The starting design is an antibody Fv modelled against a PRC-barrel domain-containing protein from Halobacteria.

Target sequence: MATTITDDETGKPVVDSDGNQVGVVSSVEHGTAYIDPDPGITEKLMAKLGWGDSDEEDYPLQEARVQAVTDDEIRLRDL

Starting design: VH: QVQLVQSGAEVKKPGSSVKVSCKASGGSSSSIIIHWVRQAPGQGLEWIGRINTLSGITNYNQKFKGRATITADKSTSTAYMELSSLRSEDTAVYYCARLVISGGEATYYWGQGTLVTVSS VL: QIQLTQSPSSLSASVGDRVTITCSASSSVVDVYWYQQKPGKAPKAWIYYSSRLQSGVPSRFSGSGSGTDYTLTISSLQPEDFATYYCQQRLETPLTFGGGTKVEIK

A model of the two together, with the target as the first chain:
């Protein structure tokens, strides 16, 4: 099932629909994955993810963004 | 750079157990899932299970429920797979594998394999 | 559990032939991986995300598909391509592989 977020997701890479790594799951709180952005992530991609408007070190991943939660990674939909 | 090195071949009797090790090096900081897959002689690939080495959470193929135990030792970057109550059908090459994402390329790296032979 | 059916299970082909291998999933998957395996060796990652070639894989290989139906194609078979090819789904546990397609010299 592609959209259920559990503690098992901690540490998994998060990749966009093109296969580029956007970050790593740093924690899961109340079914929401929090992402530590990849150091190489572009400002454009950060803005598309809604990750540019706060002073936080990691960012919540909106469920609507998730294409699939695989056993090895979280895949995002087209942005 | 990424390398998975497994323990050596084993010959076991029916009813006994085997524990195979898999030591990971390189790329390990972003790649925390270690999978175990086996291949009987002349046969295809069969997933046994995996461990999230950060959380310790495991997931097993139901076929191996109660017989397979996957563990990890973070201090040595080593995962283990133990299979108990061995039968002749368990004769196979056992592999560990992990996904590494680098430069937009997502690659499963495989250990060299460990032949486990179960015979009386 | 998602079953993957590869077709054909084996084939004989000559150097230079175009080869197509299919992988059909019992339910929709996000992508498949393809592996090449030679006798006595571990599987080798070959195609990721259904269509992307791993580094070092010759451009005569291609992958395509979506949903339940995926293919691996070799446009002009070379001697080093004689191997067994496996597809894999990783959407749901247990992770499953196709039964393999053995490509042999004619």

Numbering runs sequentially along each chain, and binder residues carry the label VH or VL. Structures and outcomes alike are computed: each ranking comes from a predicted interface, with no experiment behind it.

The Fv sits on an acidic surface of loops, strands and a short helix. CDR-H2 covers target D7, D8 and T10, with VH R50 forming salt bridges to target D8 and D71. CDR-H3 reaches target P13 and D72. The VL loops meet target D18 and G19, along with the stretch from D71 to R75.

## Round 1: VL position 49

VL Y49->E ranks far lower than the starting design, which remains the running best. The CDR-L2 tyrosine lies against target G19, E73 and R75 and hydrogen-bonds to E73. The variant has no reliable predicted placement. Glutamate probably costs both the ring's broad surface and a charge penalty beside target E73.

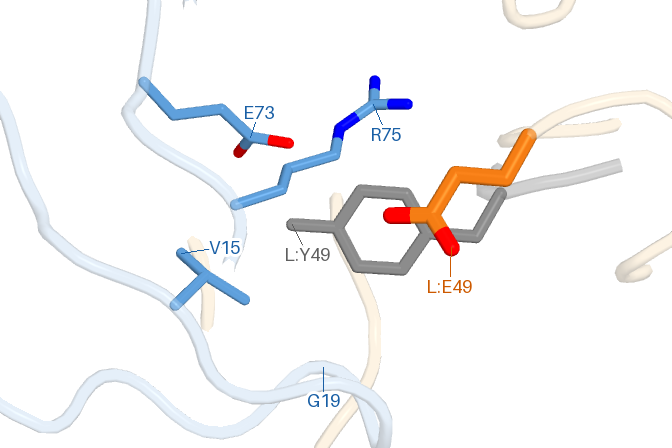
VL Y49->E near target V15, G19, E73 and R75, with the old side chain in gray, the new one in orange and target residues in blue. Dashes in these pictures mark polar contacts in a single prediction; the text counts only contacts that most of the models share.

## Round 2: VL position 90

With VL R90->S, the design ranks higher and becomes the running best. The CDR-L3 arginine forms a salt bridge with target E73 but also lies near the positive target R75. Serine gives up both interactions, and its backbone hydrogen-bonds to that of target D71. Elsewhere, VH I33 now meets target K12, VL L95 meets target D71, and VL D31 no longer sits close to the like charge of target E73. A salt bridge can evidently be worth trading for less repulsion and a closer fit.

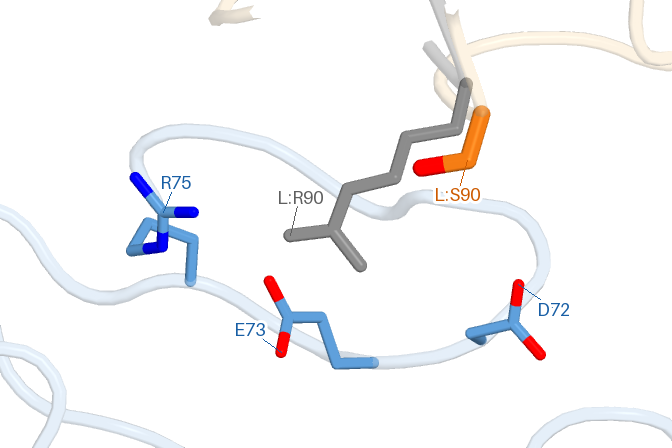
VL R90->S beside target D72, E73 and R75.

## Round 3: VL position 90

VL S90->T ranks about level with the running best, so serine stays. Both residues make the same backbone hydrogen bond to target D71. That bond needs no side-chain atom, and there seems to be room for threonine's extra methyl group.

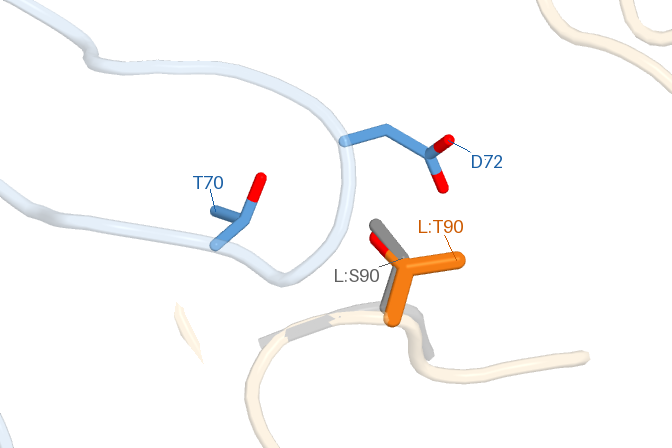
VL S90->T with target T70 and D72.

## Round 4: VH position 57

The replacement VH I57->N ranks far lower and is dropped. In CDR-H2, isoleucine rests against target D7 and D8, whereas the asparagine variant cannot be placed with confidence. Even charged residues offer carbon atoms to pack against, and a polar amide may cover them poorly.

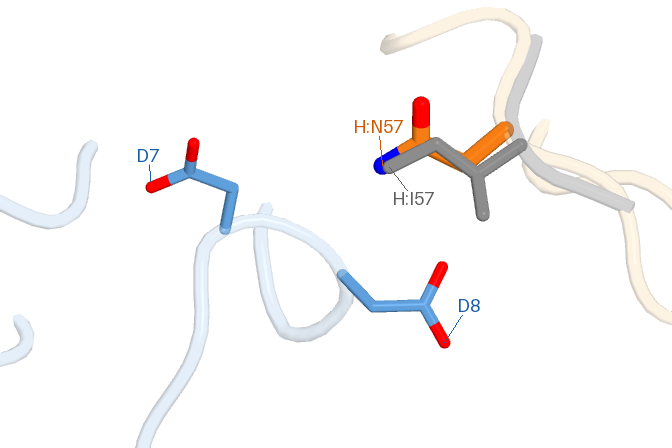
VH I57->N beside target D7 and D8.

## Round 5: VL position 52

VL R52->M ranks far lower, leaving the running best unchanged. This CDR-L2 arginine lies along target D18 and hydrogen-bonds to its backbone. The methionine variant yields no dependable model of the complex. Methionine keeps much of the length but lacks the charge and the hydrogen-bond donors, which suggests that arginine's polar tip matters here.

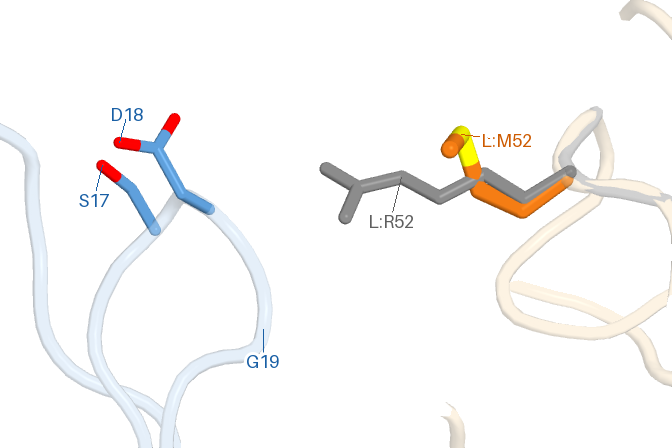
VL R52->M, laid onto the earlier design's pose, with target S17, D18 and G19.

## Round 6: VH positions 33 and 55

Together, VH I33->Y and VH S55->T rank higher, and both are carried forward. Tyrosine keeps isoleucine's contact with target K12 and adds a hydrogen bond to the backbone of target D8. The serine only grazes target D7 and D8, while threonine settles against target T10. VH R50 also ceases to sit near the positive target K12. Either replacement could help, and their shares cannot be separated.

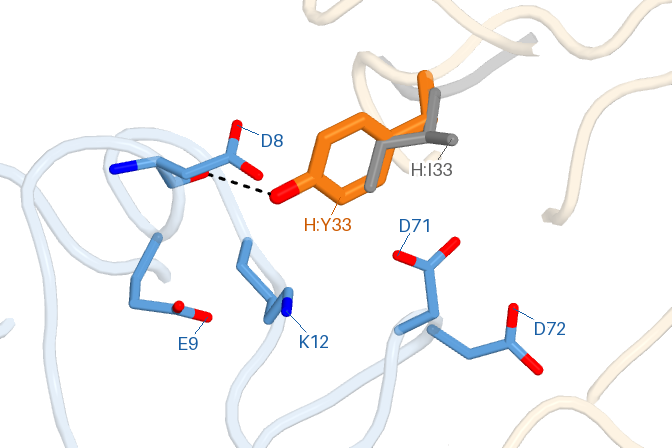
VH I33->Y among target D8, E9, K12, D71 and D72.

## Round 7: VH position 50

After VH R50->G, the design ranks far lower, so arginine is retained. Its salt bridges join target D8 in the helix to target D71 in a loop. Glycine can reach neither, and the predicted placement becomes uncertain. A positive group between these carboxylates probably anchors CDR-H2.

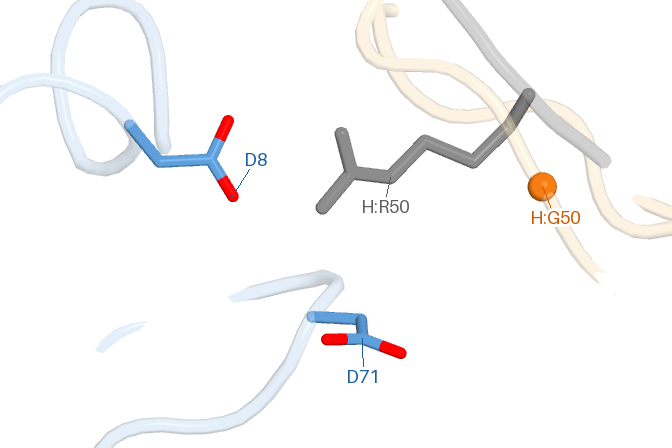
VH R50->G with target D8 and D71.

## Round 8: VH positions 50 and 52

The pair VH R50->I and VH N52->E ranks far lower and is set aside. In the running best, the arginine pairs with target D8 and D71, and the asparagine hydrogen-bonds to the backbone of target D8 and T10. No trustworthy arrangement emerges for the variant. Removing a positive charge while adding a negative one plausibly disfavors this acidic patch, though neither replacement is isolated.

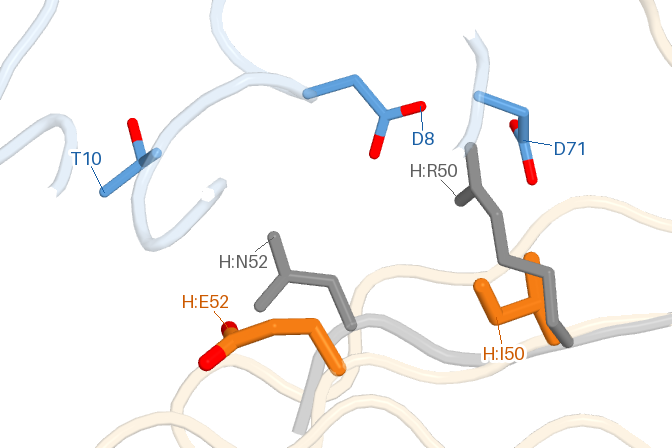
VH R50->I and VH N52->E, laid onto the earlier design's pose, with target D8, T10 and D71.

## Round 9: VH position 57

VH I57->G ranks lower, and isoleucine stays. Its packing against target D8 dwindles to a marginal touch, and VH T55 loses contact with target T10. Both glycine and asparagine thus point to a need for nonpolar bulk. The milder fall with glycine hints that a gap is easier to tolerate here than an ill-suited polar group.

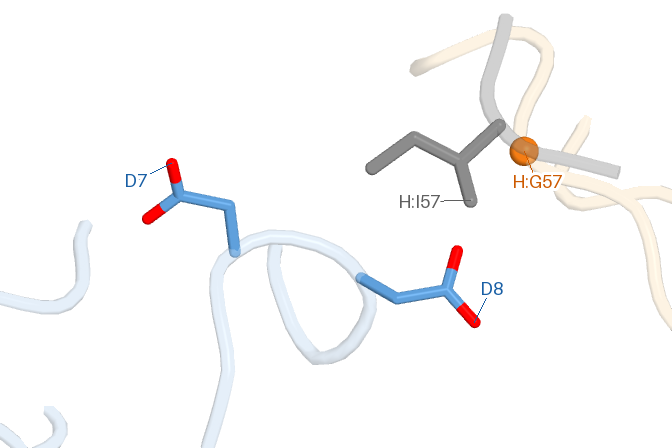
VH I57->G next to target D7 and D8.

## Round 10: VH position 32

VH I32->P ranks far higher and gives a new running best. Proline rests on target G11, just as isoleucine does. The differences appear in the other chain: VL V30 gains packing against target T70 and VL Y33 against target D72, while VL T93 leaves target D71. The local contact does not explain so large a gain. Proline restricts backbone rotation and may hold CDR-H1 in a shape that seats the whole Fv better.

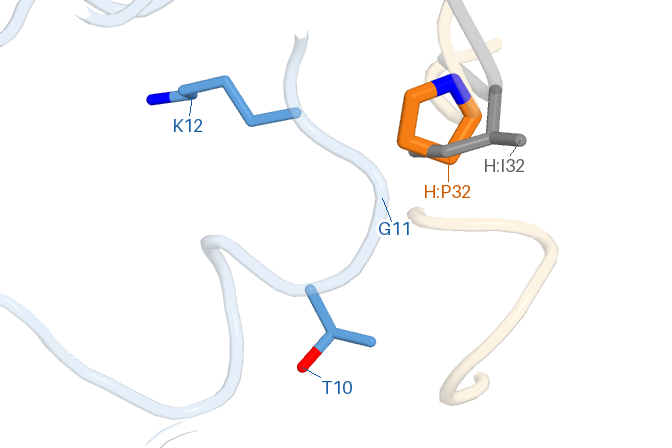
VH I32->P with target T10, G11 and K12.

## Round 11: VH position 32

With VH P32->G, the design ranks far lower, so proline is kept. Glycine scarcely reaches target G11. Although VH Y33 gains contacts with target D8, K12 and D71, VL V30 parts from target T70, VL Y49 from target G19, and VL L91 loses its backbone bond to target D71. A more flexible loop with less packing surface would fit this shift, as it fits proline's advantage over isoleucine.

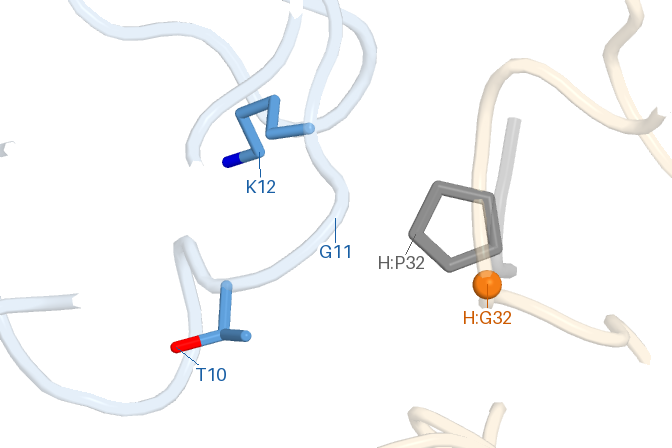
VH P32->G beside target T10, G11 and K12.

## Round 12: VL positions 33 and 49

Combining VL Y33->F with VL Y49->S ranks lower, and both tyrosines remain. VL Y33 packs against target D72 and hydrogen-bonds to it; phenylalanine, lacking the hydroxyl, hardly makes contact. Serine keeps none of VL Y49's contacts with target G19, E73 and R75. VH I101 also loses target V15, and VL V30 loses target T70. Both replacements remove interactions, so the decline cannot be assigned to one.

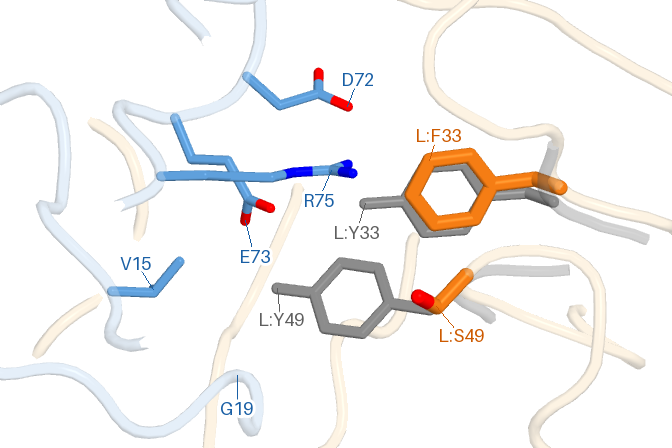
VL Y33->F and VL Y49->S with target V15, G19, D72, E73 and R75.

## Round 13: VH position 52

VH N52->K ranks far lower and is not kept. Asparagine hydrogen-bonds to the backbone of target D8 and T10, while the lysine variant finds no well-defined position on the target. Positive charge alone is apparently not enough on an acidic surface. Backbone hydrogen bonds demand particular distances and angles, which a short amide probably meets better than a long, flexible chain.

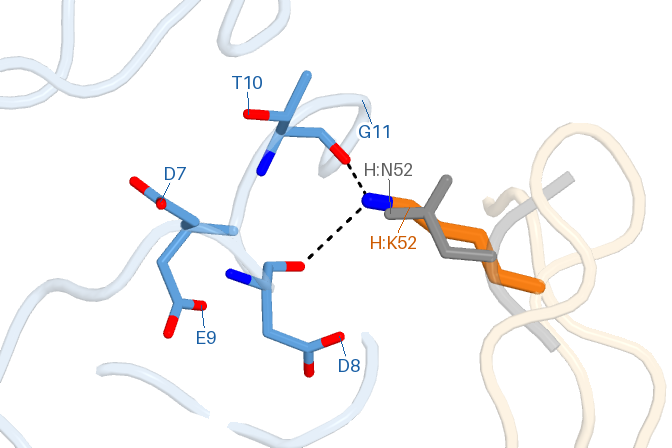
VH N52->K with target D7, D8, E9, T10 and G11.

## Round 14: VL positions 90 and 91

The variant carrying VL S90->D and VL L91->K ranks far lower, and the running best stands. By this stage VL S90 hydrogen-bonds to target D72 as well as the backbone of target D71. Aspartate keeps the backbone bond but sets a negative charge beside target D72. Lysine loses leucine's packing on target T70 and its backbone bond to target D71.

Nearby contacts rearrange: target D72 exchanges VL Y33 for VH Y33 and VH H35. Repulsion and lost packing may both contribute to the fall.

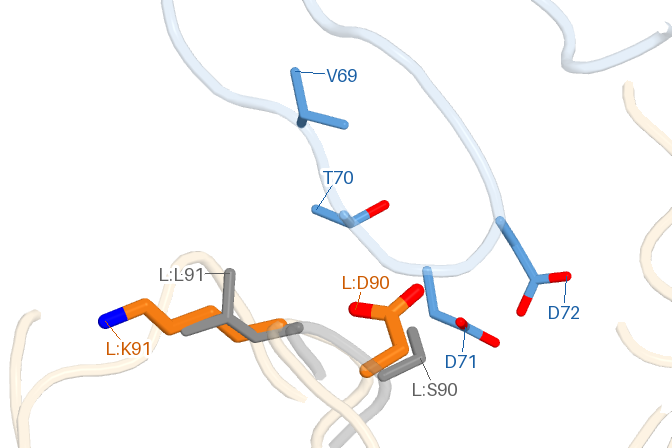
VL S90->D and VL L91->K along target V69, T70, D71 and D72.

## Round 15: VH positions 52 and 108

VH N52->K together with VH Y108->H ranks far lower, so neither is adopted. The asparagine bonds to the backbone of target D8 and T10, and the CDR-H3 tyrosine packs against and hydrogen-bonds to target D72. The variant's placement is too uncertain for new contacts to be read. Since the lysine alone causes a large fall, this round says little about histidine.

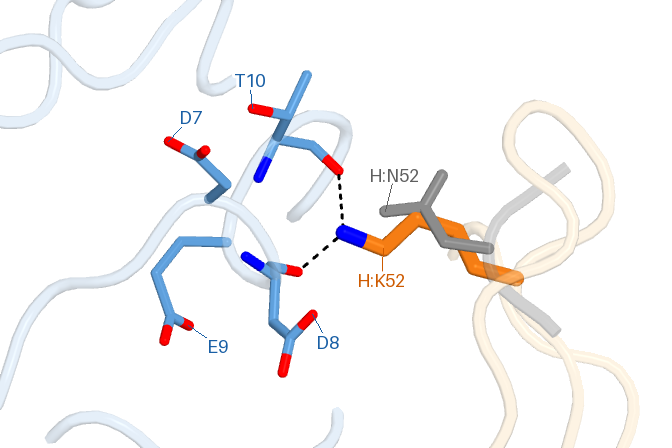
VH N52->K near target D7, D8, E9 and T10.

## Round 16: VH position 33 and VL position 90

Made together, VH Y33->F and VL S90->D rank far lower and are discarded. Phenylalanine lies against target K12 and D72 but lacks tyrosine's hydrogen bond to the backbone of target D8. Aspartate again replaces a hydrogen bond to target D72 with a like charge, and VL Y33 again loses its hold on that residue. New bonds to target D72 from VH S31 and VH H35 do not compensate. The repeated pattern casts suspicion on the aspartate, although it is never tested alone.

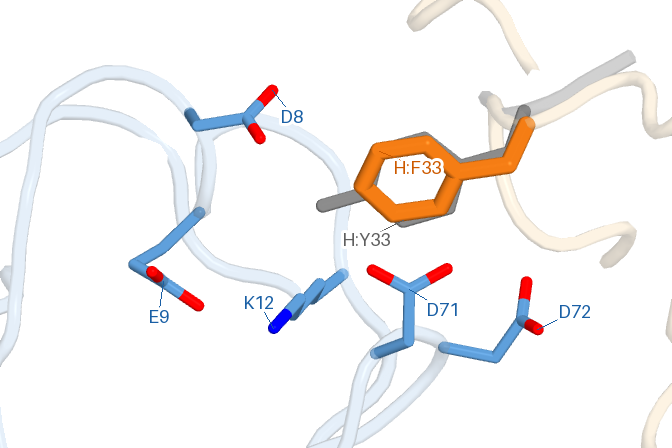
VH Y33->F among target D8, E9, K12, D71 and D72.

## The final design

The best design overall comes from round 10 and ranks far higher than the start, with a confidently predicted interface. It carries VH I32->P, VH I33->Y, VH S55->T and VL R90->S.

Final design: VH: QVQLVQSGAEVKKPGSSVKVSCKASGGSSSSPYIHWVRQAPGQGLEWIGRINTLTGITNYNQKFKGRATITADKSTSTAYMELSSLRSEDTAVYYCARLVISGGEATYYWGQGTLVTVSS VL: QIQLTQSPSSLSASVGDRVTITCSASSSVVDVYWYQQKPGKAPKAWIYYSSRLQSGVPSRFSGSGSGTDYTLTISSLQPEDFATYYCQQSLETPLTFGGGTKVEIK

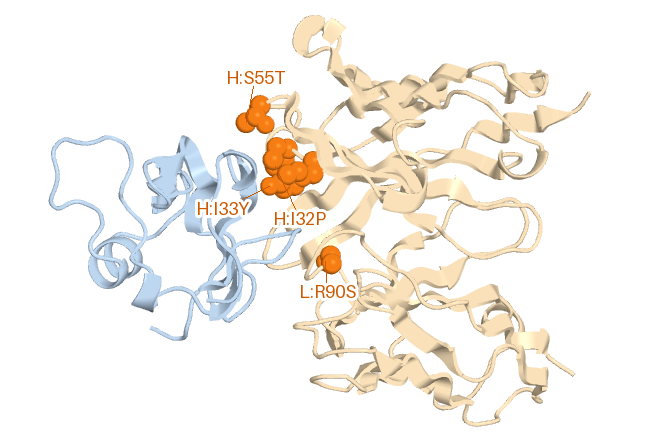
The final complex, with the target in pale blue, the binder in pale orange and side chains that differ from the start as orange spheres.

Along target D7 to K12, the predictions favor an arginine at VH 50 to bridge target D8 and D71, a short amide at VH 52 for the target backbone, nonpolar bulk at VH 57 and a rigid proline at VH 32. VH Y33 and VH T55 are favored as a pair.

Around target D72, the preferred design supplies neutral hydrogen-bonding residues: VH Y108, VL Y33 and a small serine at VL 90, where threonine does about as well. VL L91 covers target T70, the aromatic VL Y49 spans target G19, E73 and R75, and VL R52 holds the backbone of target D18.

The predictions disfavor carboxylates near target D72 and E73, glycine in place of a contacting side chain, and the loss of arginine at VH 50 or VL 52. They also disfavor long positive side chains at VH 52 and VL 90, so even on this acidic target a positive charge appears to help only where its reach and its neighbors suit it.